# Antibody recognition of a bacterial multi-ubiquitin domain-containing protein

Target, a bacterial multi-ubiquitin domain-containing protein (residues named without a prefix): MSAGRKIMIYVRGRKHEAQEEQISYDEVVNLGYPNGKHGPLYEYDVTWTDGPRGEEEGILKEGEETKIIEGMRFNVKFTDKS

Starting antibody Fv (heavy chain H: and light chain L:, each numbered sequentially): VH: DVQLQESGPGLVKPSQSLSLTCSVTGYPSTSNFFWNWIRQFPGNKLEWMGYIYSGSITLYNPSLKNRVSITRDTSKNQFFLKLNSVTAEDTARYYCTRTDNGDNYWGQGTLVTVSA VL: DIVMTQSQKFMSTSVGDRVSITCKASQNIEFQLAWYQQKPGQSPKLLIYSKSERQTGVPDRFTGSGSGTDFTLTINNMKSEDLADYFCQQSGDYDYTFGAGTKLELK

Predicted starting complex, target first:
């Protein structure tokens, strides 16, 4: 097994070990809500804290990726508009 | 259709490591999936052990106290469980699964007995 | 840790009955509940995810319902092939705990 460098991040307060240097919106949503609801009446807002220098906090939008660093924290807020 | 099959030693001595392989057939899919290990104890209690997502992102059940490691080899369509420092309490049927929003495939499970 | 309680270990039923199996979470898990069926000698099979969404191929006589902590799997028009163990599982916390199961038996 060829393991690259491991980066510890948090999604909804739980540790994840990542071997990639980037993470996408869809990946964070799926990690936060593995059996999530999808469709036009359901919304996921993704934010981070403890991010890279100069981008310590931010919003990750649908279709975007962001660089991850050790200890970066992602929050996923679910909204049911039904 | 996707099929999963567990393999590995059925008997492991206390204090050693348990190592299992899940072989996946009926692939490929380009979608990212959760690749889980779940075990079932005598008496039927189920315990989720962890997953590897997208081949590179892992989450482990904190009750396993860092004894567990899950890895994946996408070139071989396999993923792996390693459980360190086993005791008799780790005797269980071990299942590998693939999950994604309503997708749910399980192997048949393999019995692992931890005994001196 | 979220404790999932299935208070009925056994339920006696008859073909054609309406059966309700309950599951209670120790804290609010939103919609993040799944139901599994397990027959002797088989692996668990997903029936319901996201509290009320049927897995592909699951008959519509199986329905899931509930709110934040209290969840129900209902089987309408019980059939002999529905005799099995039923487990709930939460995904609201990352230990993904299961209930202890409810076994359906014939009267």

All structures and binding effects described here were computed, not measured.

## Variant 1

With H:Tyr53→Val and L:Tyr94→Arg, the antibody ranked far worse than the starting design, which remained the baseline. In CDR-H2, H:Tyr53 had lain against the target's helical Glu27, Asn30 and Leu31 and hydrogen-bonded to Asn30; the short valine reached only Leu31. In CDR-L3, arginine gave up tyrosine's packing on Arg14, perhaps through charge repulsion. Either loss could have contributed.

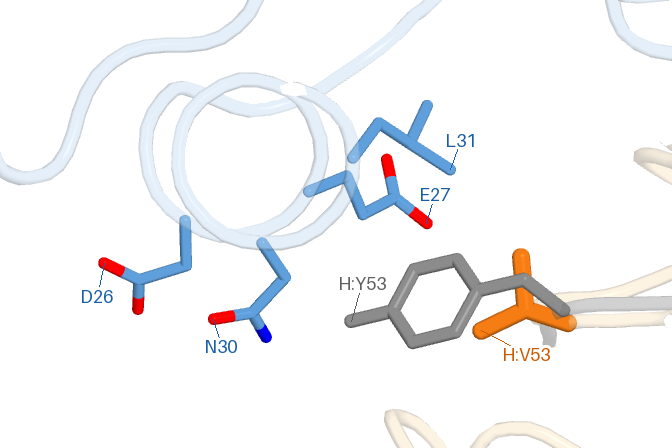
H:Tyr53→Val beside Glu27, Asn30 and Leu31, with the old side chain gray, the new one orange and target residues blue. These views use one predicted model apiece and draw its polar contacts as dashes; the text counts only contacts that most of the models share.

## Variant 2

The combination of H:Ile57→Gln, L:Ser91→Asn, L:Asp93→Glu and L:Tyr96→Glu ranked worse. H:Ile57 had nestled among His16, Ala18, Ile23 and Leu31, whereas the polar glutamine kept only Ala18 and Leu31. L:Glu96 surrendered tyrosine's packing on Pro34, and position L:91 remained peripheral. A new salt bridge from L:Glu93 to Arg12 apparently could not repay the lost nonpolar contact.

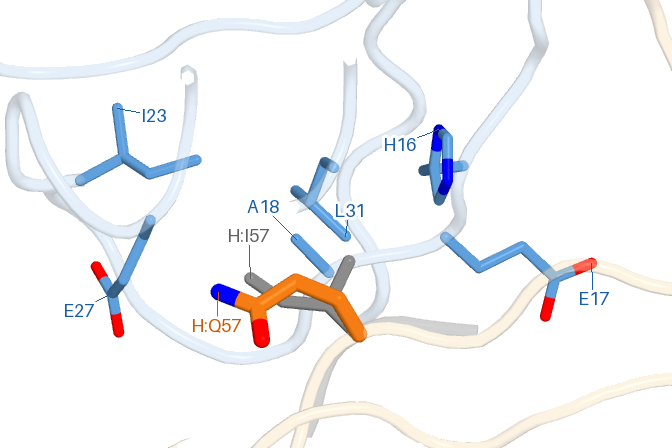
H:Ile57→Gln among His16, Ala18, Ile23 and Leu31.

## Variant 3

Together, H:Asn32→Ala, H:Ser56→Gly, H:Leu59→Gln and L:Ser52→Asn ranked better and became the baseline. H:Gln59 preserved leucine's packing on His16 and added a hydrogen bond to it, while L:Asn52 in CDR-L2 bonded to Lys37, which serine had only grazed. These amides may have outweighed the loss of H:Ser56's backbone bond to Gln19 and packing on Glu20. Position H:32 lost only a marginal contact.

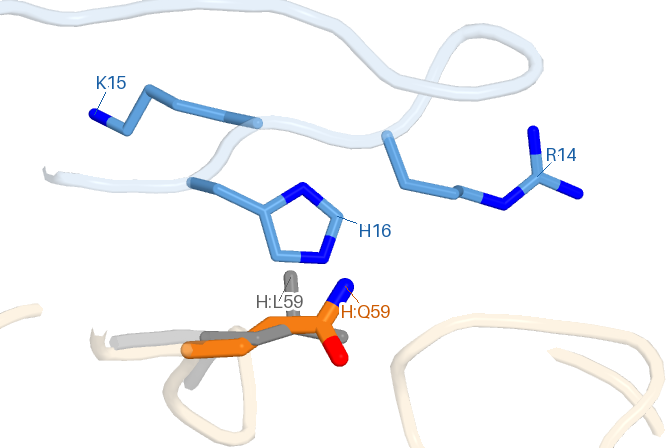
H:Leu59→Gln beside Arg14, Lys15 and His16.

## Variant 4

The pair H:Gly55→Ser and L:Ser91→Leu ranked better and was carried forward. H:Ser55 packed against Glu27 and hydrogen-bonded to it, taking over from H:Ser54; a small hydroxyl group is a natural partner for a carboxylate. L:Leu91 bonded to Arg14 through its backbone, so any benefit from its side chain may have been indirect.

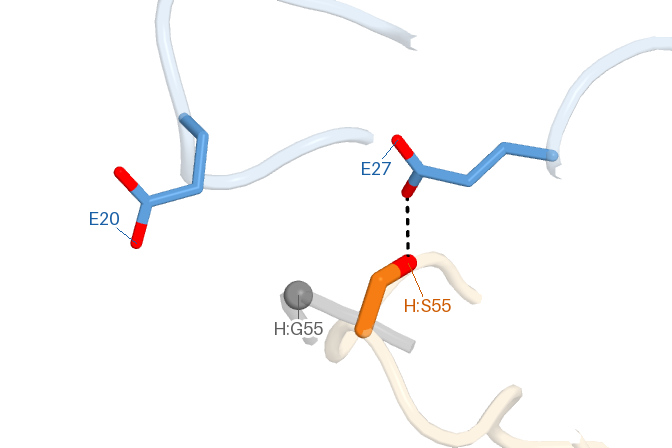
H:Gly55→Ser near Glu20 and Glu27.

## Variant 5

A variant bearing H:Tyr53→Leu, L:Glu53→Asp, L:Leu91→Ser and L:Tyr96→Phe ranked far worse. H:Leu53 retained Glu27 and Leu31 but lost Asn30. Both CDR-L3 positions exchanged hydrogen bonds to Arg14 for contact with Pro34, while L:Asp53 conserved the salt bridge to Lys37. The lost bonds to Asn30 and Arg14 offered the likeliest explanation, as neither tyrosine's replacement carried a hydroxyl.

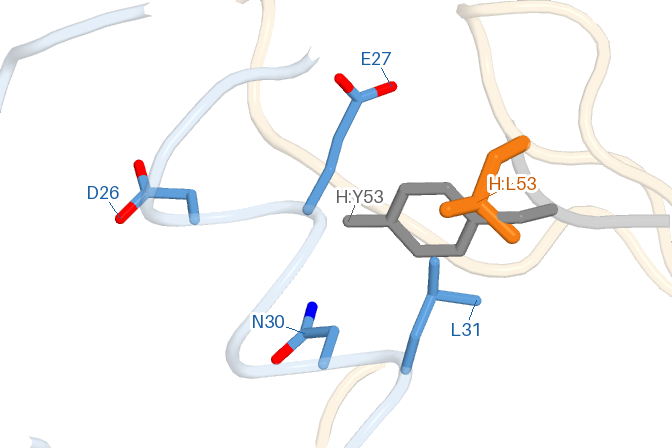
H:Tyr53→Leu against Glu27, Asn30 and Leu31.

## Variant 6

After H:Tyr51→Val, H:Ile57→Val, L:Glu30→Tyr and L:Tyr96→Glu, the design ranked far worse. The complex could not be modelled reliably, leaving the new contacts unknown. In the baseline, both heavy-chain residues had engaged His16 and Leu31, L:Glu30 had paired with Arg12, and L:Tyr96 had bonded to Arg14, so several parts of the interface were altered at once.

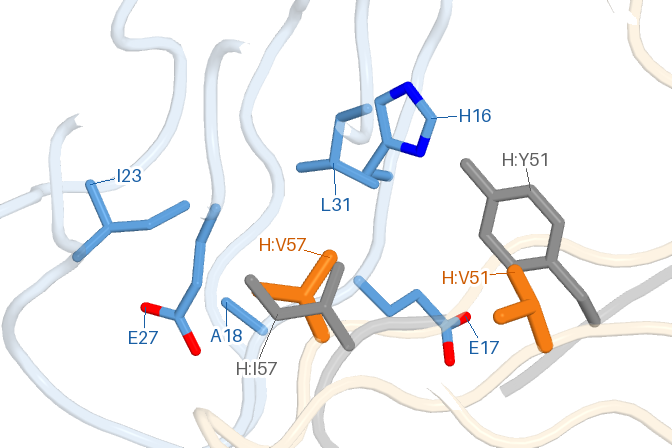
H:Ile57→Val and H:Tyr51→Val with His16, Ala18, Ile23 and Leu31.

## Variant 7

The replacements H:Ala32→Ile and H:Ser55→Asn ranked worse. Isoleucine brought CDR-H1 against Asn30, but H:Tyr53 shifted its hydrogen bond from that residue to the Glu27 backbone. H:Asn55 still touched Glu27 without bonding to it, suggesting that the longer amide fitted less well than the hydroxyl.

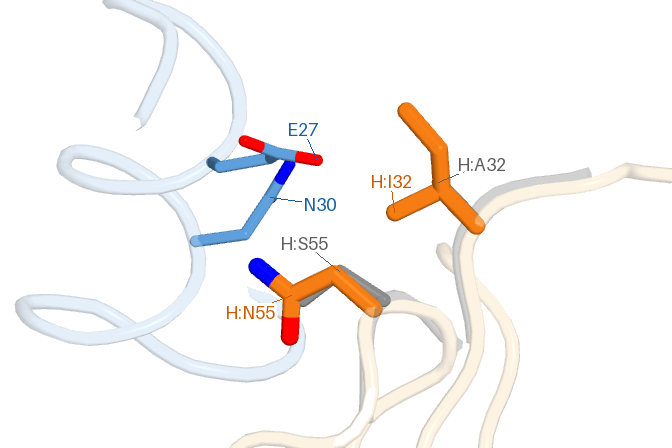
H:Ser55→Asn and H:Ala32→Ile beside Glu27 and Asn30.

## Variant 8

Introducing H:Tyr51→Phe and L:Asp93→Gly gave a design that ranked better and became the baseline. Phenylalanine kept the ring against Leu31 while giving up the hydrogen bond to His16, which gained one from the H:Thr58 backbone. L:Gly93 formed a backbone bond to Arg14, which aspartate had scarcely reached, and L:Tyr94 settled against Gly13. Glycine's flexibility may have let CDR-L3 fit more closely, although neither replacement was tested alone.

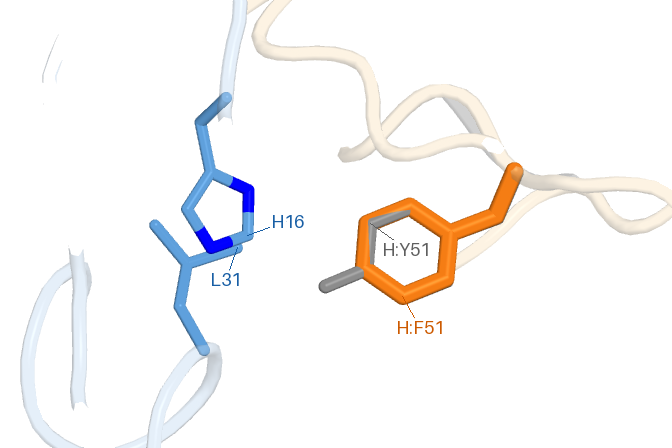
H:Tyr51→Phe beside His16 and Leu31.

## Variant 9

H:Thr58→Ile with L:Leu91→Ser ranked about the same and was not retained. H:Ile58 lost the bond to His16 but kept the main-chain pairing with Glu17, which requires no particular side chain. L:Ser91 likewise kept the backbone bond to Arg14, though not the packing on Pro34. Side-chain identity seemed to matter little in this pair.

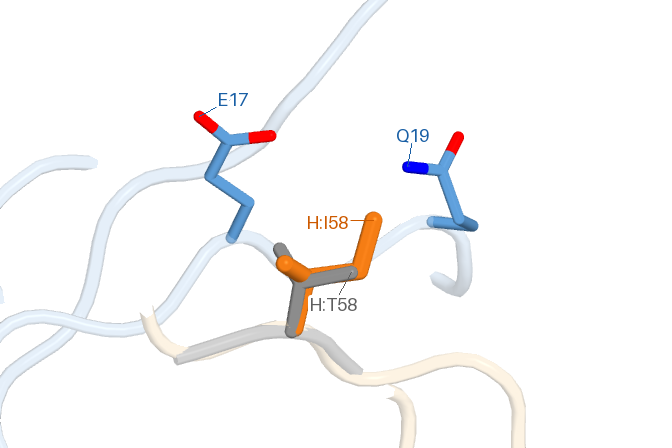
H:Thr58→Ile near Glu17 and Gln19.

## Variant 10

The set H:Ile57→Arg, H:Asn101→Leu, L:Phe31→Tyr and L:Ser50→Gln ranked far worse. No dependable binding geometry emerged, so only the former contacts offered clues. Arginine plausibly suited the largely nonpolar site of H:Ile57 poorly. Added bulk might also have disturbed L:Phe31's fit against Tyr33, Gly36, Lys37 and Phe78, or L:Ser50's bonds to Asn35 and Lys37. H:Asn101 had made only glancing contact.

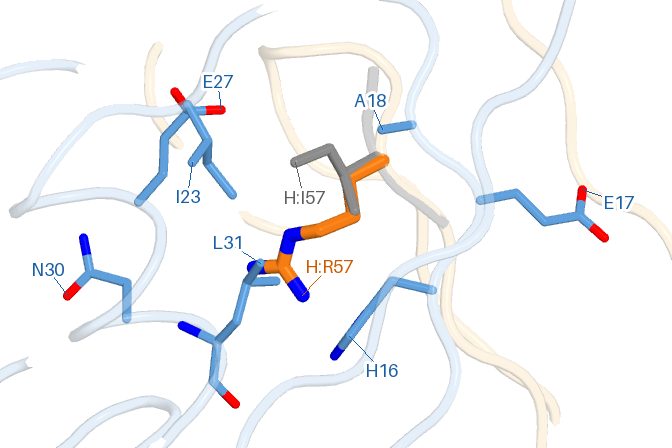
H:Ile57→Arg, laid onto the earlier design's pose, among His16, Ala18, Ile23 and Leu31.

## Variant 11

With L:Ser50→Trp and L:Gly93→Gln, the antibody ranked far worse. Tryptophan spread over Asn35, Gly36 and Lys37, but the backbone bond to Lys37 disappeared, as did L:Phe31's packing on that residue. L:Gln93 lost glycine's backbone bond to Arg14. Both positions appeared to favor small residues that let the main chain approach.

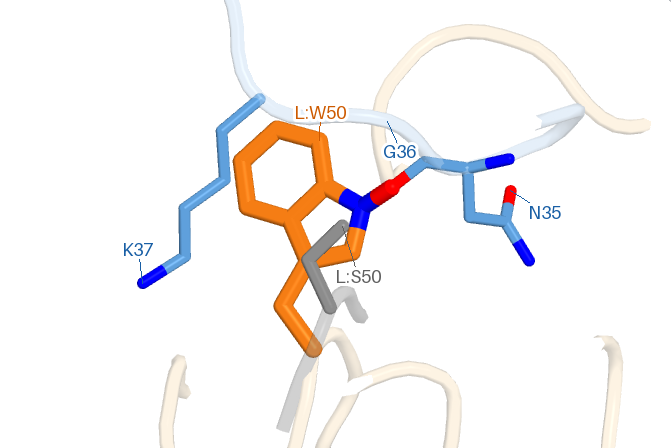
L:Ser50→Trp beside Asn35, Gly36 and Lys37.

## Variant 12

Combining H:Ala32→Tyr, H:Phe34→Trp, H:Thr58→Lys and L:Ser50→Tyr produced a variant that ranked worse. The new CDR-H1 rings added packing and hydrogen bonds to Asp26 and the Asn30 backbone, and H:Lys58 preserved its backbone bonds. However, L:Tyr50 traded Asn35 and Lys37 for neighboring residues, and L:Glu30 lost both Arg12 and Tyr33. The light-chain losses presumably outweighed the heavy-chain gains.

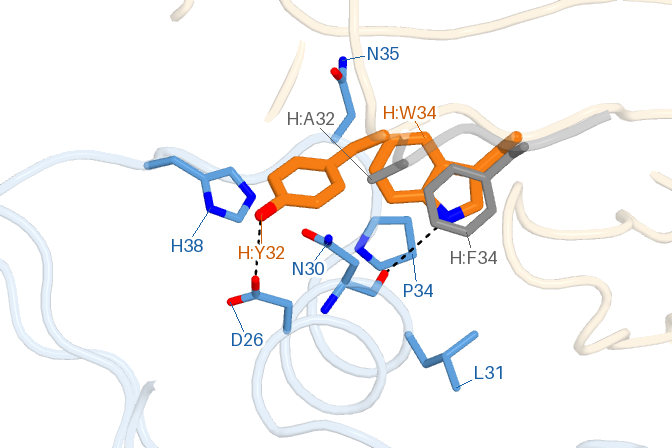
H:Phe34→Trp and H:Ala32→Tyr near Asp26, Asn30, Pro34 and His38.

## Variant 13

The pair H:Phe51→Gly and L:Asn52→Arg ranked far worse. Glycine removed the ring that had rested on Leu31, and H:Phe34 lost its hold on Asn30 and Pro34. Arginine put a positive charge beside Lys37 where there had been a hydrogen bond. A packing gap and electrostatic repulsion were both plausible causes.

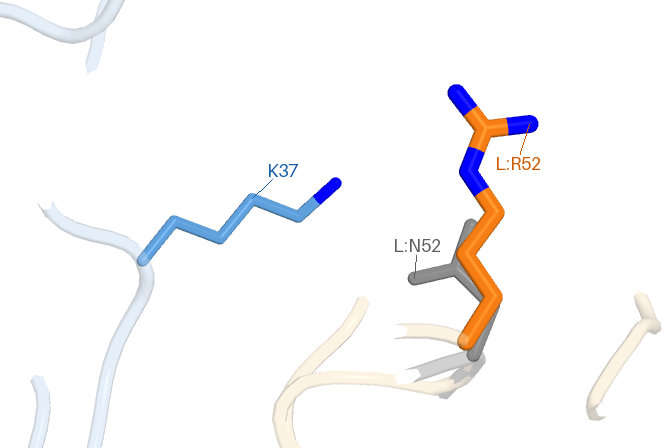
L:Asn52→Arg beside Lys37.

## Variant 14

A design carrying L:Asn52→Asp and L:Tyr96→Trp ranked worse. Aspartate formed a seemingly favorable salt bridge with Lys37. Tryptophan, however, lay against Pro34 and abandoned tyrosine's hydrogen bond and packing with Arg14, which also lost contact with H:Gln59. The disruption around Arg14 was the more likely cause.

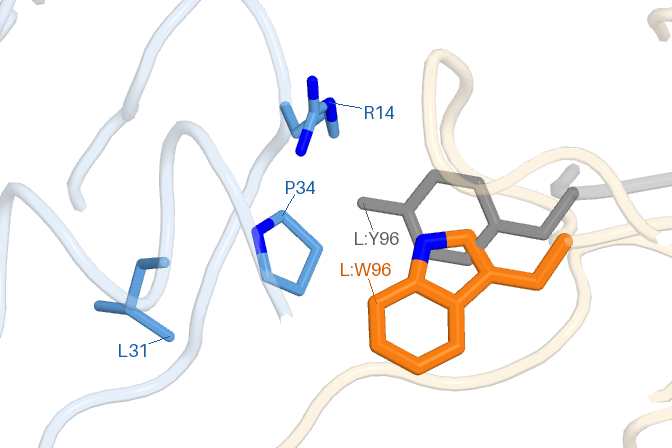
L:Tyr96→Trp among Arg14, Leu31 and Pro34.

## Variant 15

Taken together, H:Asn104→Asp, L:Gln32→Leu, L:Leu91→Ile and L:Gly93→Asp ranked far worse. In CDR-L1, leucine still met Tyr33 but could not reproduce glutamine's hydrogen bond to Arg12. Both CDR-L3 replacements lost their backbone bonds to Arg14, and H:104 had no stable target contact in either form. The pattern pointed to the target's arginines being deprived of polar partners.

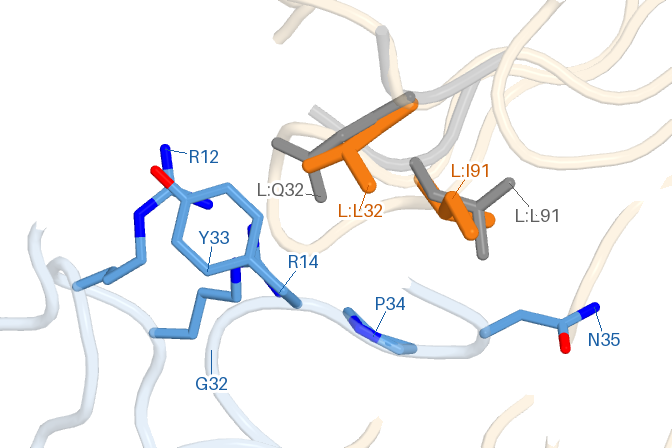
L:Gln32→Leu and L:Leu91→Ile near Arg12, Arg14, Tyr33 and Pro34.

## Variant 16

Following H:Ser55→Thr, H:Ile57→Leu, L:Glu30→Ser and L:Leu91→Ile, the antibody ranked far worse. H:Thr55 and L:Ile91 reproduced their predecessors' contacts. H:Leu57, differently branched from isoleucine, missed Ile23, and the short, neutral L:Ser30 lost both Tyr33 and the Arg12 salt bridge. These losses, along with that of L:Tyr96's bond to Arg14, probably accounted for the decline.

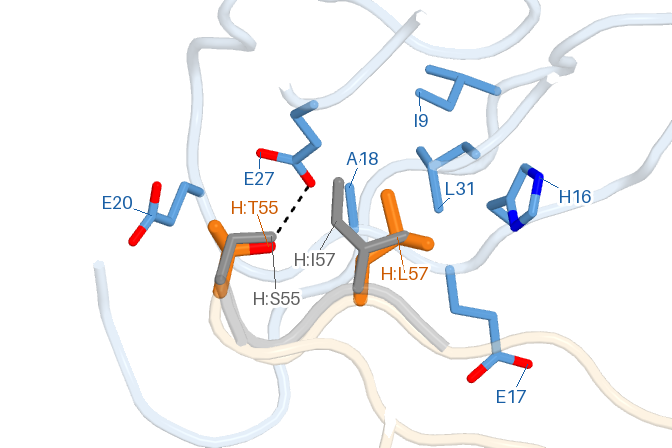
H:Ile57→Leu and H:Ser55→Thr near His16, Ala18, Glu27 and Leu31.

## Variant 17

The variant with H:Thr58→Ile and H:Asp100→Tyr ranked roughly level with the baseline, which was kept. H:Ile58 again maintained the main-chain pairing with Glu17. In CDR-H3, tyrosine reached Asn30 with packing and a hydrogen bond, but H:Thr99 and L:Tyr49 withdrew from Asn35, and L:Gln32 lost its bond to Arg12. Gains and losses may have cancelled.

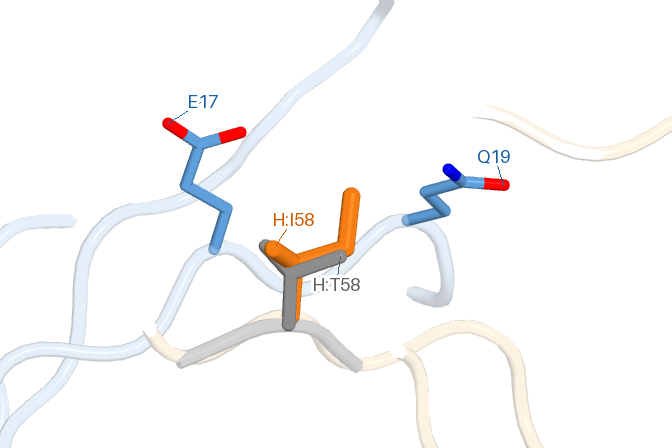
H:Thr58→Ile alongside Glu17 and Gln19.

## Variant 18

H:Phe51→Tyr with H:Tyr53→Leu ranked worse. The restored H:Tyr51 lay against Leu31 without recovering its earlier bond to His16. H:Leu53 once more lost both packing and hydrogen bonding with Asn30, consistent with a need for tyrosine's reach and polarity at that position.

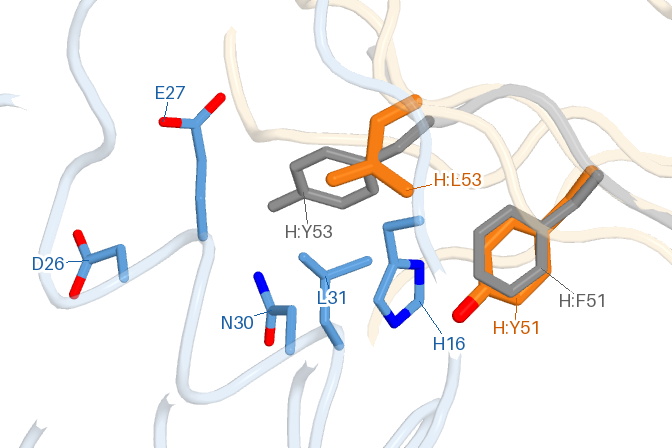
H:Tyr53→Leu and H:Phe51→Tyr near His16, Glu27, Asn30 and Leu31.

## The resulting design

Variant 8 was the best design overall and ranked far better than the start, with a confidently predicted interface. It carried H:Asn32→Ala, H:Tyr51→Phe, H:Gly55→Ser, H:Ser56→Gly, H:Leu59→Gln, L:Ser52→Asn, L:Ser91→Leu and L:Asp93→Gly.

Final sequence: VH: DVQLQESGPGLVKPSQSLSLTCSVTGYPSTSAFFWNWIRQFPGNKLEWMGFIYSSGITQYNPSLKNRVSITRDTSKNQFFLKLNSVTAEDTARYYCTRTDNGDNYWGQGTLVTVSA VL: DIVMTQSQKFMSTSVGDRVSITCKASQNIEFQLAWYQQKPGQSPKLLIYSKNERQTGVPDRFTGSGSGTDFTLTINNMKSEDLADYFCQQLGGYDYTFGAGTKLELK

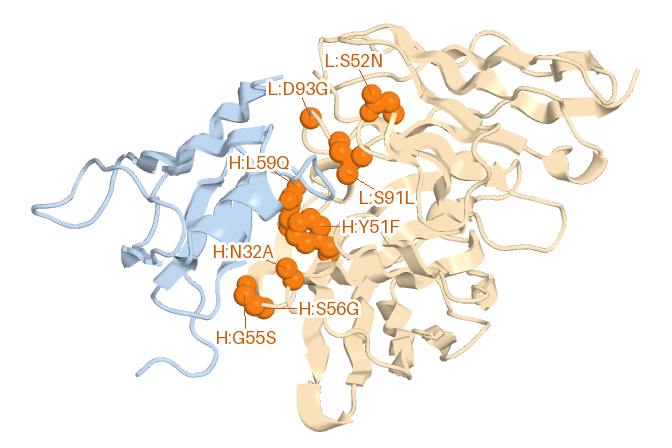
The whole final complex, with the target pale blue, the binder pale orange and side chains that differ from the start as orange spheres.

## What the target asks of a binder

Because replacements always came in groups, preferences at single positions remained inferences. In CDR-H2, the predictions favored a closely fitted nonpolar patch around Leu31: an aromatic ring at H:51, tyrosine at H:53 to reach Asn30, and isoleucine at H:57 to reach Ile23. Polar residues edged this patch, with a small hydroxyl at H:55 for Glu27 and glutamine at H:59 for His16. Position H:58 acted through its backbone and appeared tolerant.

In the light chain, the predictions favored polar partners for the target's basic residues. Arg12 was served by L:Glu30 and L:Gln32, Arg14 by L:Tyr96 and the CDR-L3 backbone with glycine at L:93, and Lys37 by L:Ser50, L:Asn52 and L:Glu53. The rings of L:Phe31 and L:Tyr94 supplied packing alongside.

The predictions disfavored polar or charged residues at H:57, loss of the rings at H:51 and H:53, bulk at L:50, a positive charge beside Lys37, and replacement of L:Glu30 or L:Tyr96. Extra contact elsewhere brought no predicted gain when it came at the expense of bonds to Arg12, Arg14 or Lys37.